Substitutions at the interface between an antibody Fv and H-NS

The target was H-NS from Alphaproteobacteria, a DNA-binding protein that helps organise the bacterial chromosome; the sequence used may represent only one domain.

Target sequence: MNLDKMNKAELLELQKKVGAAVKNYDDRIRAEAQNKLEAMAKEMGFSLADFTGGKKGKATSAAPKYVHPENPGKTWSGRGRQPQWFKDAIDSGKKPEDLAI

Starting Fv, with each chain numbered sequentially: VH: QVQLQESGPGLVKPSQTLSLTCTVSGYSISSGHFWNWIRQHPGKGLEWIGYIAKTGSTSYNPSLKSRVTISRDTSKNQFSLKLSSVTAADTAVYYCARLVPPKQYWGQGTLVTVSS VL: DVVMTQSPLSLPVTLGQPASISCRSSQSLLDEDGNQGLEWFQQRPGQSPRLLIYGASNRASGVPDRFSGSGSGTDFTLKISRVEAEDVGVYYCYQGFNKPHTFGQGTKLEIK

Predicted complex (target, then binder):
Amino acid sequence: MNLDKMNKAELLELQKKVGAAVKNYDDRIRAEAQNKLEAMAKEMGFSLADFTGGKKGKATSAAPKYVHPENPGKTWSGRGRQPQWFKDAIDSGKKPEDLAI
Amino acid sequence: QVQLQESGPGLVKPSQTLSLTCTVSGYSISSGHFWNWIRQHPGKGLEWIGYIAKTGSTSYNPSLKSRVTISRDTSKNQFSLKLSSVTAADTAVYYCARLVPPKQYWGQGTLVTVSS
Amino acid sequence: DVVMTQSPLSLPVTLGQPASISCRSSQSLLDEDGNQGLEWFQQRPGQSPRLLIYGASNRASGVPDRFSGSGSGTDFTLKISRVEAEDVGVYYCYQGFNKPHTFGQGTKLEIK
């Protein structure tokens, strides 16, 4: 295919078709990969969540208790290893109740 | 029980400043960590506008940053949104919210229409 | 910005059948402590959004157990094991780890 012989309208249509094809391919491959990984984990007695995030399978047993003072996405249940951001806040003079949700 | 309620004009003319207030009851905004504004364009999805933190720090969506101010009045237990230089593209339902899990609180939303 | 991509965008489902919604983030939502910054919201027609799932897999209070979340890092799934009429609405994934905070495009669940 010689792109230098195509007019601009033909080039734009080709670009659109290629973009759509790439998007469909990525979506299909991603779904297939997810399904295979879920199936493999299930056969071994796990869910994908057991491998991602480092959790021990008790995610629903420990609700967030503290929140980062400047990042609402960072929370801590008060159980297990103390996050560095919590240590930093305490070292700066804040108290745990200042960070409590 | 915690309630959030948006208030402000439902109609704003182009180039003016959209001004909304969220009144919080049943909970002190001084105790809450992050107080958010979110909007939803007609027939479309949700867009985060920004928040004011318990510390007084603000954070804004870069797409709106030059036009947005979020402030609070702890004596009235309110926080507010100002969006300057509005256009028809700013027509949306505006929500105030506290988005820190495990419990979140949302206002009922208020439609603001930008029209001449 | 962290792009949140939902699939499908439209989900017609027969009553009583399962439904599954995917969300992919352009960056990992896993923090150094193993927590996930991924949340799922439900918005019923004419209502405000409500939290369904936080931390990728934890049901919020009052959410029926037919709703479950799974996934980690960049790929997440919301499942409804048995769709009921009250489940009609739009479902959003959301991340608040990175600024700006971002939502997925939404998935409209309808009874066919």
């Amino acid at each position: 295919m010689n792109l230098d012989k195509m007019n601009k309208a033909e080039l734009l249509e080709l670009q659109k078709k290629v973009g759509a094809a790439v998007k469909n391919y990525d979506d299909r491959i991603r779904a297939e990969a997810q399904n295979k990984l879920e199936a493999m984990a299930k056969e071994m007695g796990f869910s994908l969540a057991d491998f991602t995030g480092g959790k021990k399978g008790k995610a629903t047993s420990a609700a967030p208790k503290y929140v980062h003072p400047e990042n609402p996405g960072k929370t801590w249940s008060g159980r297990g290893r103390q996050p560095q951001w919590f240590k930093d806040a305490i070292d700066s003079g804040k108290k745990p109740e200042d960070l409590a949700i | 029980q915690v309630q959030l309620q948006e208030s402000g004009p439902g109609l704003v003319k182009p180039s003016q400043t959209l001004s909304l207030t969220c009144t919080v009851s049943g909970y002190s905004i001084s105790s809450g960590h992050f107080w958010n504004w979110i909007r939803q364009h007609p027939g479309k999805g949700l867009e985060w506008i920004g928040y004011i933190a318990k510390t007084g720090s603000t954070s804004y969506n870069p797409s709106l940053k030059s036009r947005v101010t979020i402030s609070r009045d702890t004596s009235k237990n309110q926080f507010s949104l100002k969006l300057s230089s509005v256009t028809a593209a700013d027509t949306a339902v505006y929500y105030c919210a506290r988005l820190v899990p495990p419990k979140q609180y949302w206002g009922q939303g208020t439609l603001v229409t930008v029209s001449s | 910005d962290v792009v949140m991509t939902q699939s499908p965008l439209s989900l017609p489902v027969t009553l009583g059948q399962p439904a599954s919604i995917s969300c992919r983030s352009s960056q990992s939502l896993l923090d150094e402590d193993g927590n996930q910054g991924l949340e799922w919201f439900q918005q019923r027609p004419g209502q405000s959004p409500r939290l369904l799932i936080y931390g990728a897999s934890n049901r919020a209070s009052g959410v029926p157990d037919r709703f479950s979340g799974s996934g980690s890092g960049t790929d997440f799934t919301l499942k409804i094991s048995r769709v009921e009429a009250e489940d009609v609405g739009v479902y959003y994934c959301y991340q608040g780890f990175n600024k700006p905070h971002t939502f997925g495009q939404g998935t409209k669940l309808e009874i066919k």

The starting site centred on the target loop from P64 to T75 and extended to P83 and the C-terminal residues D98 to I101. It offered nonpolar surfaces, exposed backbone and the charged side chains of E70 and K74. All structures and outcomes were computed rather than measured, with changes in binding reflecting a model's assessment of each interface. Each mutant was built on, and compared with, the best design so far, termed the baseline.

1. Heavy-chain R98P with light-chain G34P left predicted binding essentially unchanged, and neither was retained. R98, in CDR-H3, had only grazed target I101, while G34, in CDR-L1, had no steady contact. Neither proline engaged the target, and the pose shifted, exchanging some contacts for others.

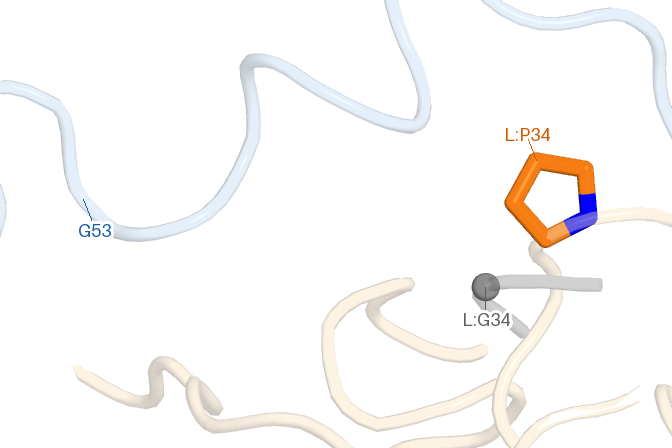
Light-chain G34P near target G53, with the old side chain gray, the new one orange and the target blue. These views use one predicted model apiece and draw its polar contacts as dashes; the discussion ignores those that don't recur across predictions.

2. Heavy-chain H33R with light-chain L30I and E32R reduced predicted binding. H33, in CDR-H1, had rested against target V67, L99 and A100 and hydrogen-bonded to the A100 backbone. In CDR-L1, L30 had no steady contact, but E32 formed a salt bridge with target K74. Arginine might have fitted the first site poorly or repelled the lysine at the second, although no reliable pose emerged to show either.

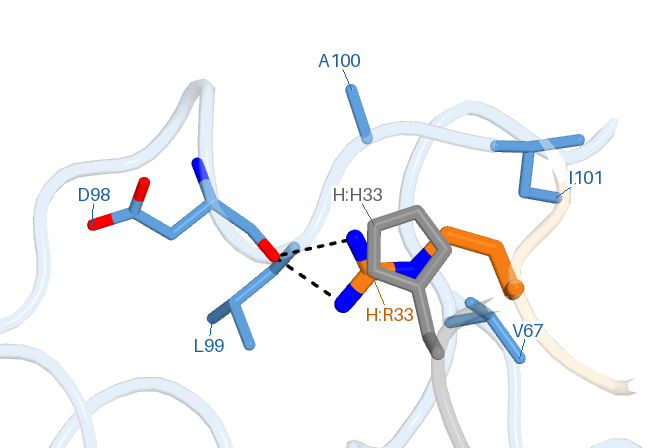
Heavy-chain H33R beside target V67 and D98 to I101.

3. Light-chain G96L alone produced a large predicted gain and became the baseline. The CDR-L3 glycine had offered only a backbone hydrogen bond to target G73. Leucine instead packed against P72 and G73, suggesting that covering the proline ring and the exposed glycine with a nonpolar side chain was worth more than that bond.

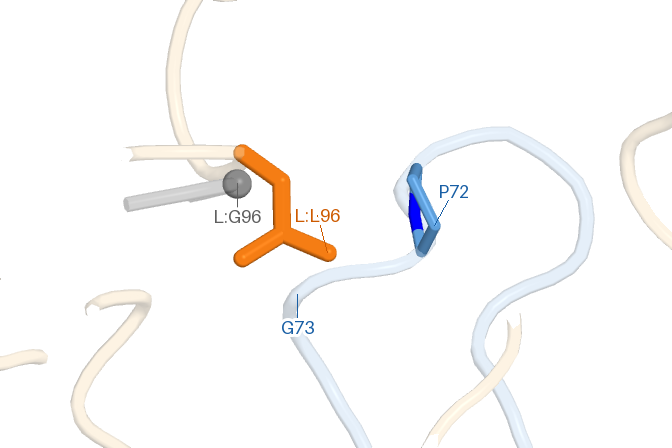
Light-chain G96L beside target P72 and G73.

4. With heavy-chain F34W and P102V, the modelled interface deteriorated sharply. Tryptophan in CDR-H1 kept the phenylalanine's contacts with target V67 and P69 to P72, and valine in CDR-H3 still met target P64. However, heavy-chain H33 lost its packing on V67 and L99 and its bond to A100. A larger ring or a less rigid CDR-H3 may have disturbed it.

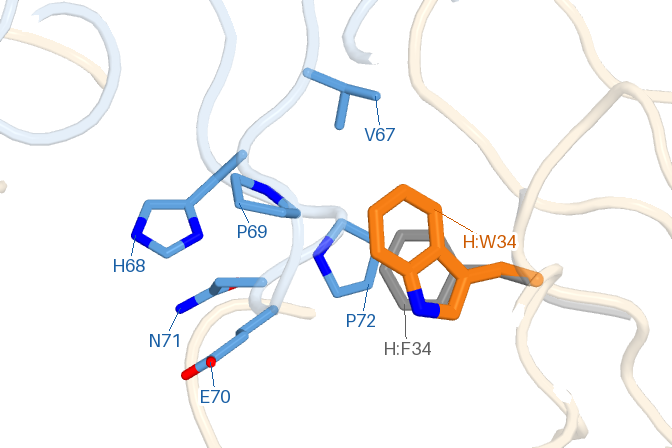
Heavy-chain F34W with target V67 to P72, the old binder overlaid on the new pose.

5. Heavy-chain F34L and T55G with light-chain Y54F were predicted to be very damaging. They removed the ring lying along the target loop, a CDR-H2 hydrogen bond to target E70, and the hydroxyl of a framework tyrosine that packed on target P64. The mutant could not be placed reliably, and the effects could not be separated.

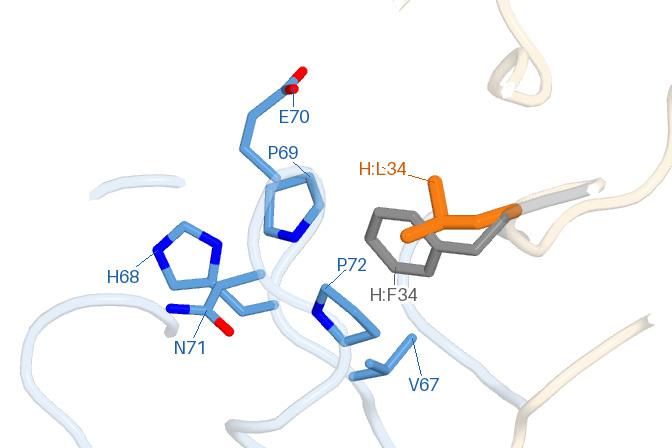
Heavy-chain F34L with target V67 to P72, the mutant overlaid on the earlier pose.

6. Computed binding went down steeply with light-chain E32F and Y54E. Position 32 had no steady contact in either this baseline or the mutant, whereas glutamate at 54 lost the tyrosine's packing on target P64. That loss was the likelier cause, since a carboxylate is a poor partner for a proline ring.

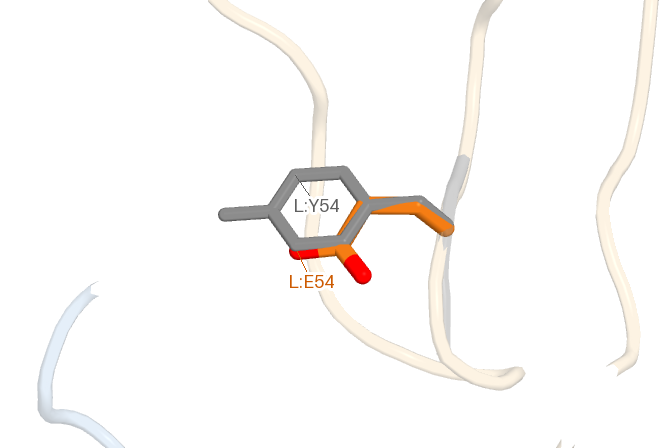
Light-chain Y54E, the old binder overlaid on the new pose, with no target residue near enough to draw.

7. Light-chain D33A, L96F and H101W gave a large predicted loss. D33, in CDR-L1, had lain against target P83, while L96 and H101, in CDR-L3, both met target P72. Enlarging both may have crowded that proline, though the pose was too uncertain to confirm this.

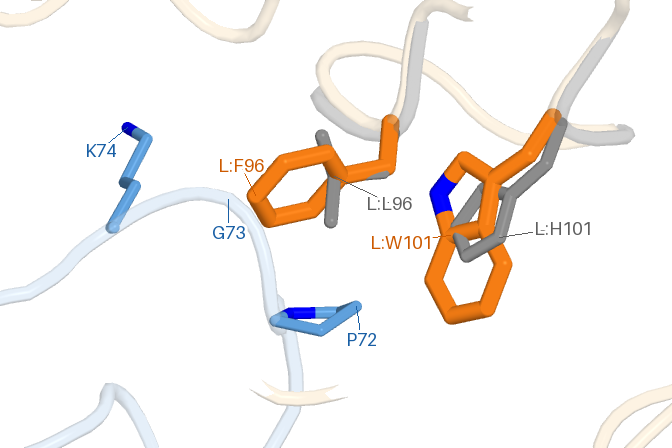
Light-chain L96F and H101W with target P72 to K74, the mutant overlaid on the earlier pose.

8. For heavy-chain S57Y with light-chain F97I, predicted binding was reduced. Tyrosine in CDR-H2 replaced a hydrogen bond to target E70 with packing, and heavy-chain T55 also lost its bond to E70. In CDR-L3, phenylalanine had bonded through its backbone to target N71 and packed on G73 and K74; isoleucine only brushed N71 and G73. A restored salt bridge from light-chain E32 to K74 apparently did not compensate.

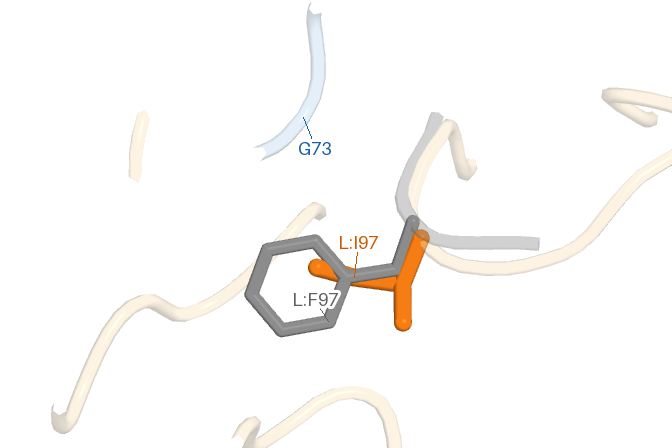
Light-chain F97I near target G73, the old binder overlaid on the new pose.

9. The modelled interface deteriorated greatly with heavy-chain F34N and light-chain N35L and N58Y, leaving no dependable pose. Asparagine offered little to replace the broad nonpolar face of F34, and leucine could not reproduce the CDR-L1 side-chain hydrogen bond from N35 to the target T75 backbone. N58, in CDR-L2, had only skimmed target A59, so the other substitutions seemed likelier causes.

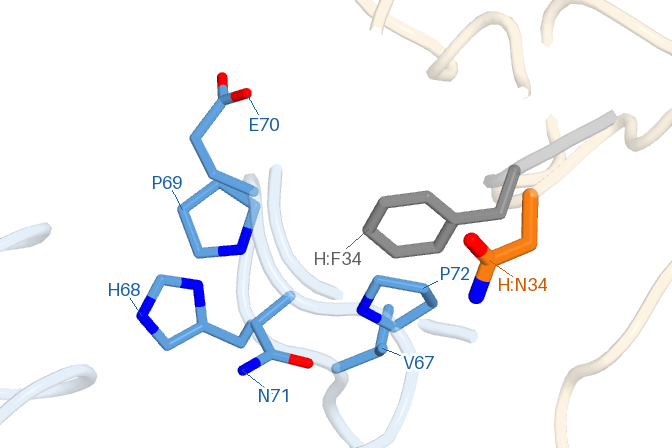
Heavy-chain F34N beside target V67 to P72.

10. Heavy-chain S59T was predicted to be tolerated, with no clear change, and was not retained. Neither serine nor threonine at this CDR-H2 position made steady contact with the target.

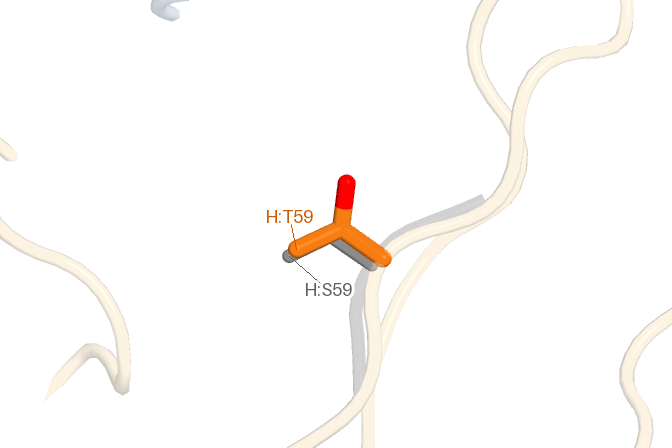
Heavy-chain S59T, the old binder overlaid on the new pose, with no target residue in range.

11. Light-chain N35S and L96D brought a severe predicted loss. Serine may have been too short to reach the target T75 backbone, and aspartate put a charge where leucine had covered target P72 and G73. Both explanations remained tentative without a credible pose.

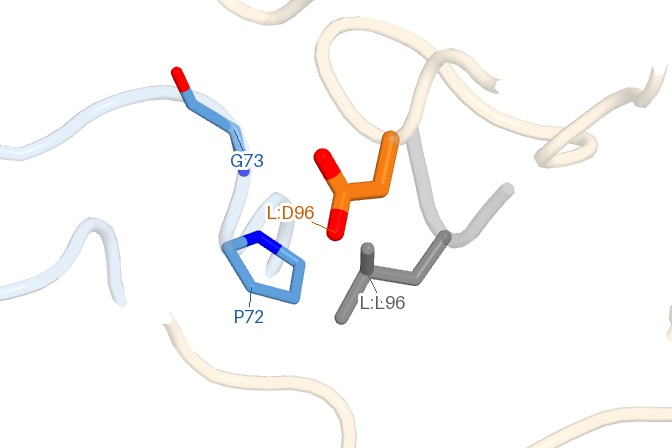
Light-chain L96D beside target P72 and G73.

12. Heavy-chain I29V with light-chain F97L improved predicted binding, and both entered the baseline. Position 29, in CDR-H1, made no steady contact either way. Leucine at 97 gave up packing on target G73 but kept K74 and the backbone bond to N71. Light-chain L96 gained a backbone bond to G73, and light-chain E32 bridged to K74 again. Leucine may have let CDR-L3 settle better than phenylalanine or the β-branched isoleucine did, although an indirect effect of I29V remained possible.

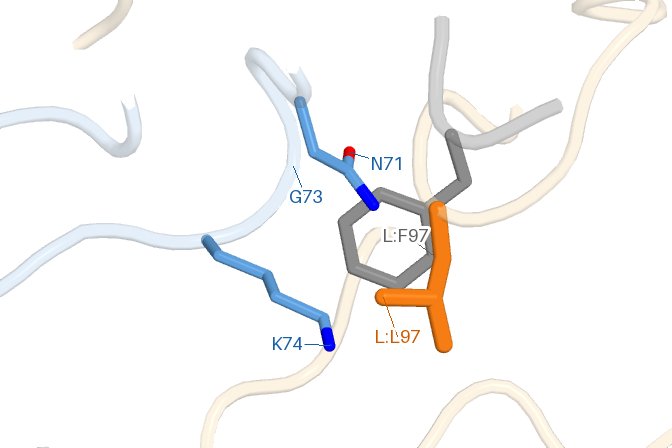
Light-chain F97L beside target N71, G73 and K74.

13. Computed binding went down with heavy-chain P102G and light-chain L97F and H101K. Glycine lost the contact with target P64. Phenylalanine packed on target G73 but lost N71 and K74, while lysine still reached P72. Hydrogen bonds from light-chain L96 and K99 to the target backbone also disappeared, and new CDR-H3 packing seemed insufficient to offset these losses.

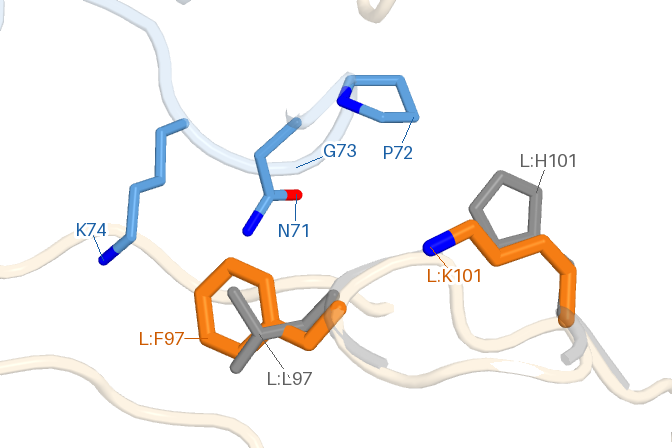
Light-chain L97F and H101K with target N71 to K74, the old binder overlaid on the new pose.

14. Heavy-chain V100A with light-chain L96G was predicted to be highly damaging. The CDR-H3 valine had packed on target V67 and I101, whereas alanine scarcely reached I101. Glycine kept the backbone bond to target G73 but lost the packing on P72 and G73, consistent with the value of leucine seen in mutant 3.

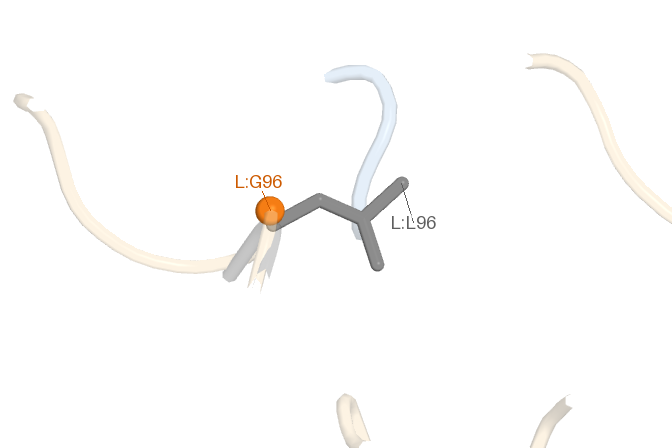
Light-chain L96G, the old binder overlaid on the new pose, with no target residue close enough to show.

15. Heavy-chain S30A, K103F and Q104A were predicted to be advantageous, and all were carried into the baseline. None of the original residues had a steady contact, nor did either alanine, but F103 in CDR-H3 packed on target I101. Light-chain D31 also gained a salt bridge to target K74, while light-chain N35 and S72 gained hydrogen bonds to target T75 and Q34, respectively. Covering the isoleucine plausibly helped, though that substitution was never tested alone.

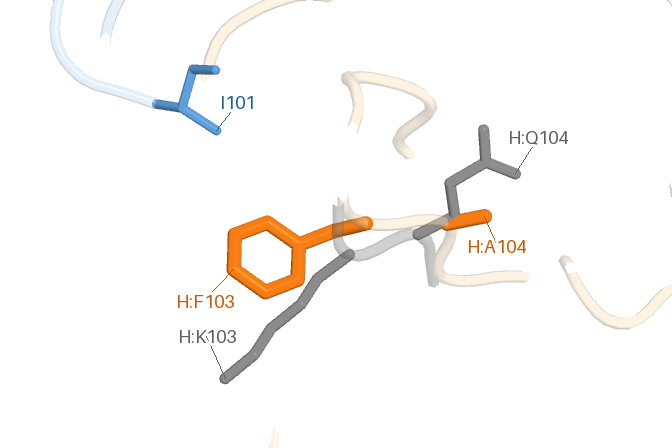
Heavy-chain K103F and Q104A near target I101, the old binder overlaid on the new pose.

16. Heavy-chain V100A and P102G with light-chain H101S caused a large predicted loss. Alanine again lost target V67 and barely reached I101, glycine lost P64 and I101, and serine lost P72. Light-chain S72 also parted from target Q34. The smaller residues probably left too much nonpolar surface uncovered.

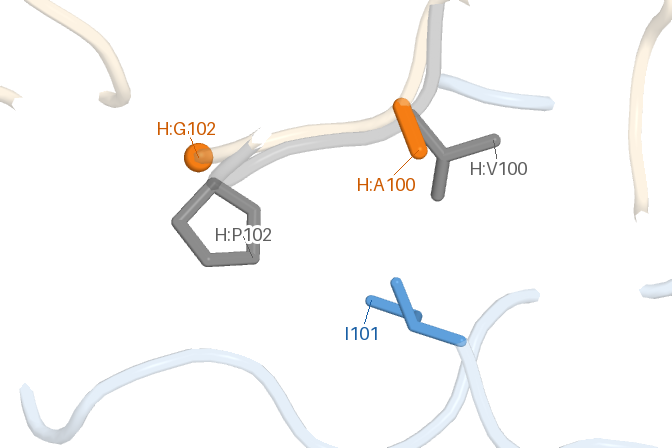
Heavy-chain V100A and P102G near target I101, the old binder overlaid on the new pose.

17. With heavy-chain F34L and light-chain Y54P, predicted binding was greatly reduced. Leucine kept target P69, E70 and P72 but lost V67 and N71, and proline made no steady contact where tyrosine had met P64. Heavy-chain T55 and S57 lost their bonds to E70, a loss that a new salt bridge from light-chain K99 to E70 apparently did not offset.

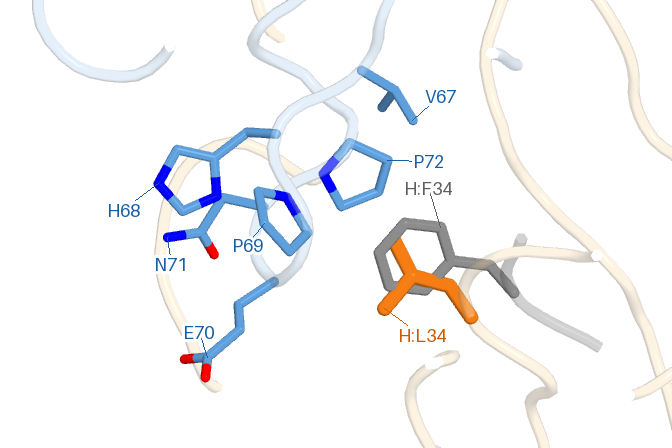
Heavy-chain F34L beside target V67 to P72.

Mutant 15 was the best design overall, with a confidently modelled interface and predicted binding far better than at the start. It carried heavy-chain I29V, S30A, K103F and Q104A and light-chain G96L and F97L.

Final sequence: VH: QVQLQESGPGLVKPSQTLSLTCTVSGYSVASGHFWNWIRQHPGKGLEWIGYIAKTGSTSYNPSLKSRVTISRDTSKNQFSLKLSSVTAADTAVYYCARLVPPFAYWGQGTLVTVSS VL: DVVMTQSPLSLPVTLGQPASISCRSSQSLLDEDGNQGLEWFQQRPGQSPRLLIYGASNRASGVPDRFSGSGSGTDFTLKISRVEAEDVGVYYCYQLLNKPHTFGQGTKLEIK

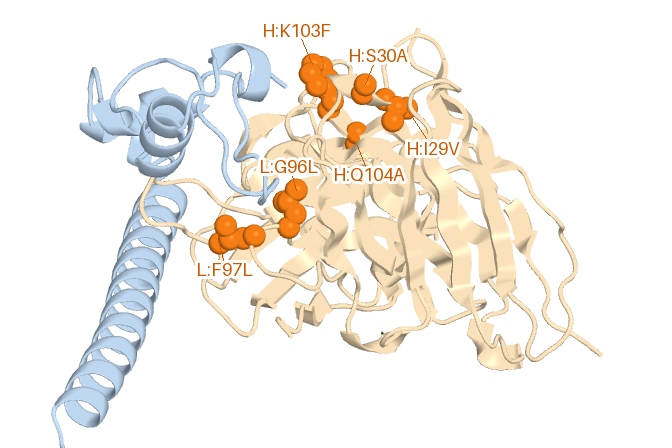
The final complex, with the target pale blue, the binder pale orange and side chains differing from the start as orange spheres.

The predictions favored close nonpolar packing on the target's loop and C-terminus. The clearest preference was for leucine at light-chain 96, over target P72 and G73, accompanied by leucine at 97 and histidine at 101. On the heavy chain, the favored arrangement placed F34 along target V67 to P72, H33 against V67 and L99, and V100, P102 and F103 around I101, with light-chain Y54 covering P64. Polar support came from small hydroxyl residues at heavy-chain 55 and 57 for target E70, acidic residues at light-chain 31 and 32 for K74, and light-chain N35 for T75. The predictions disfavored shrinking the packing residues, replacing heavy-chain F34, crowding target P72, or putting acidic side chains against P64 or P72, although most of these cautions rested on combined substitutions.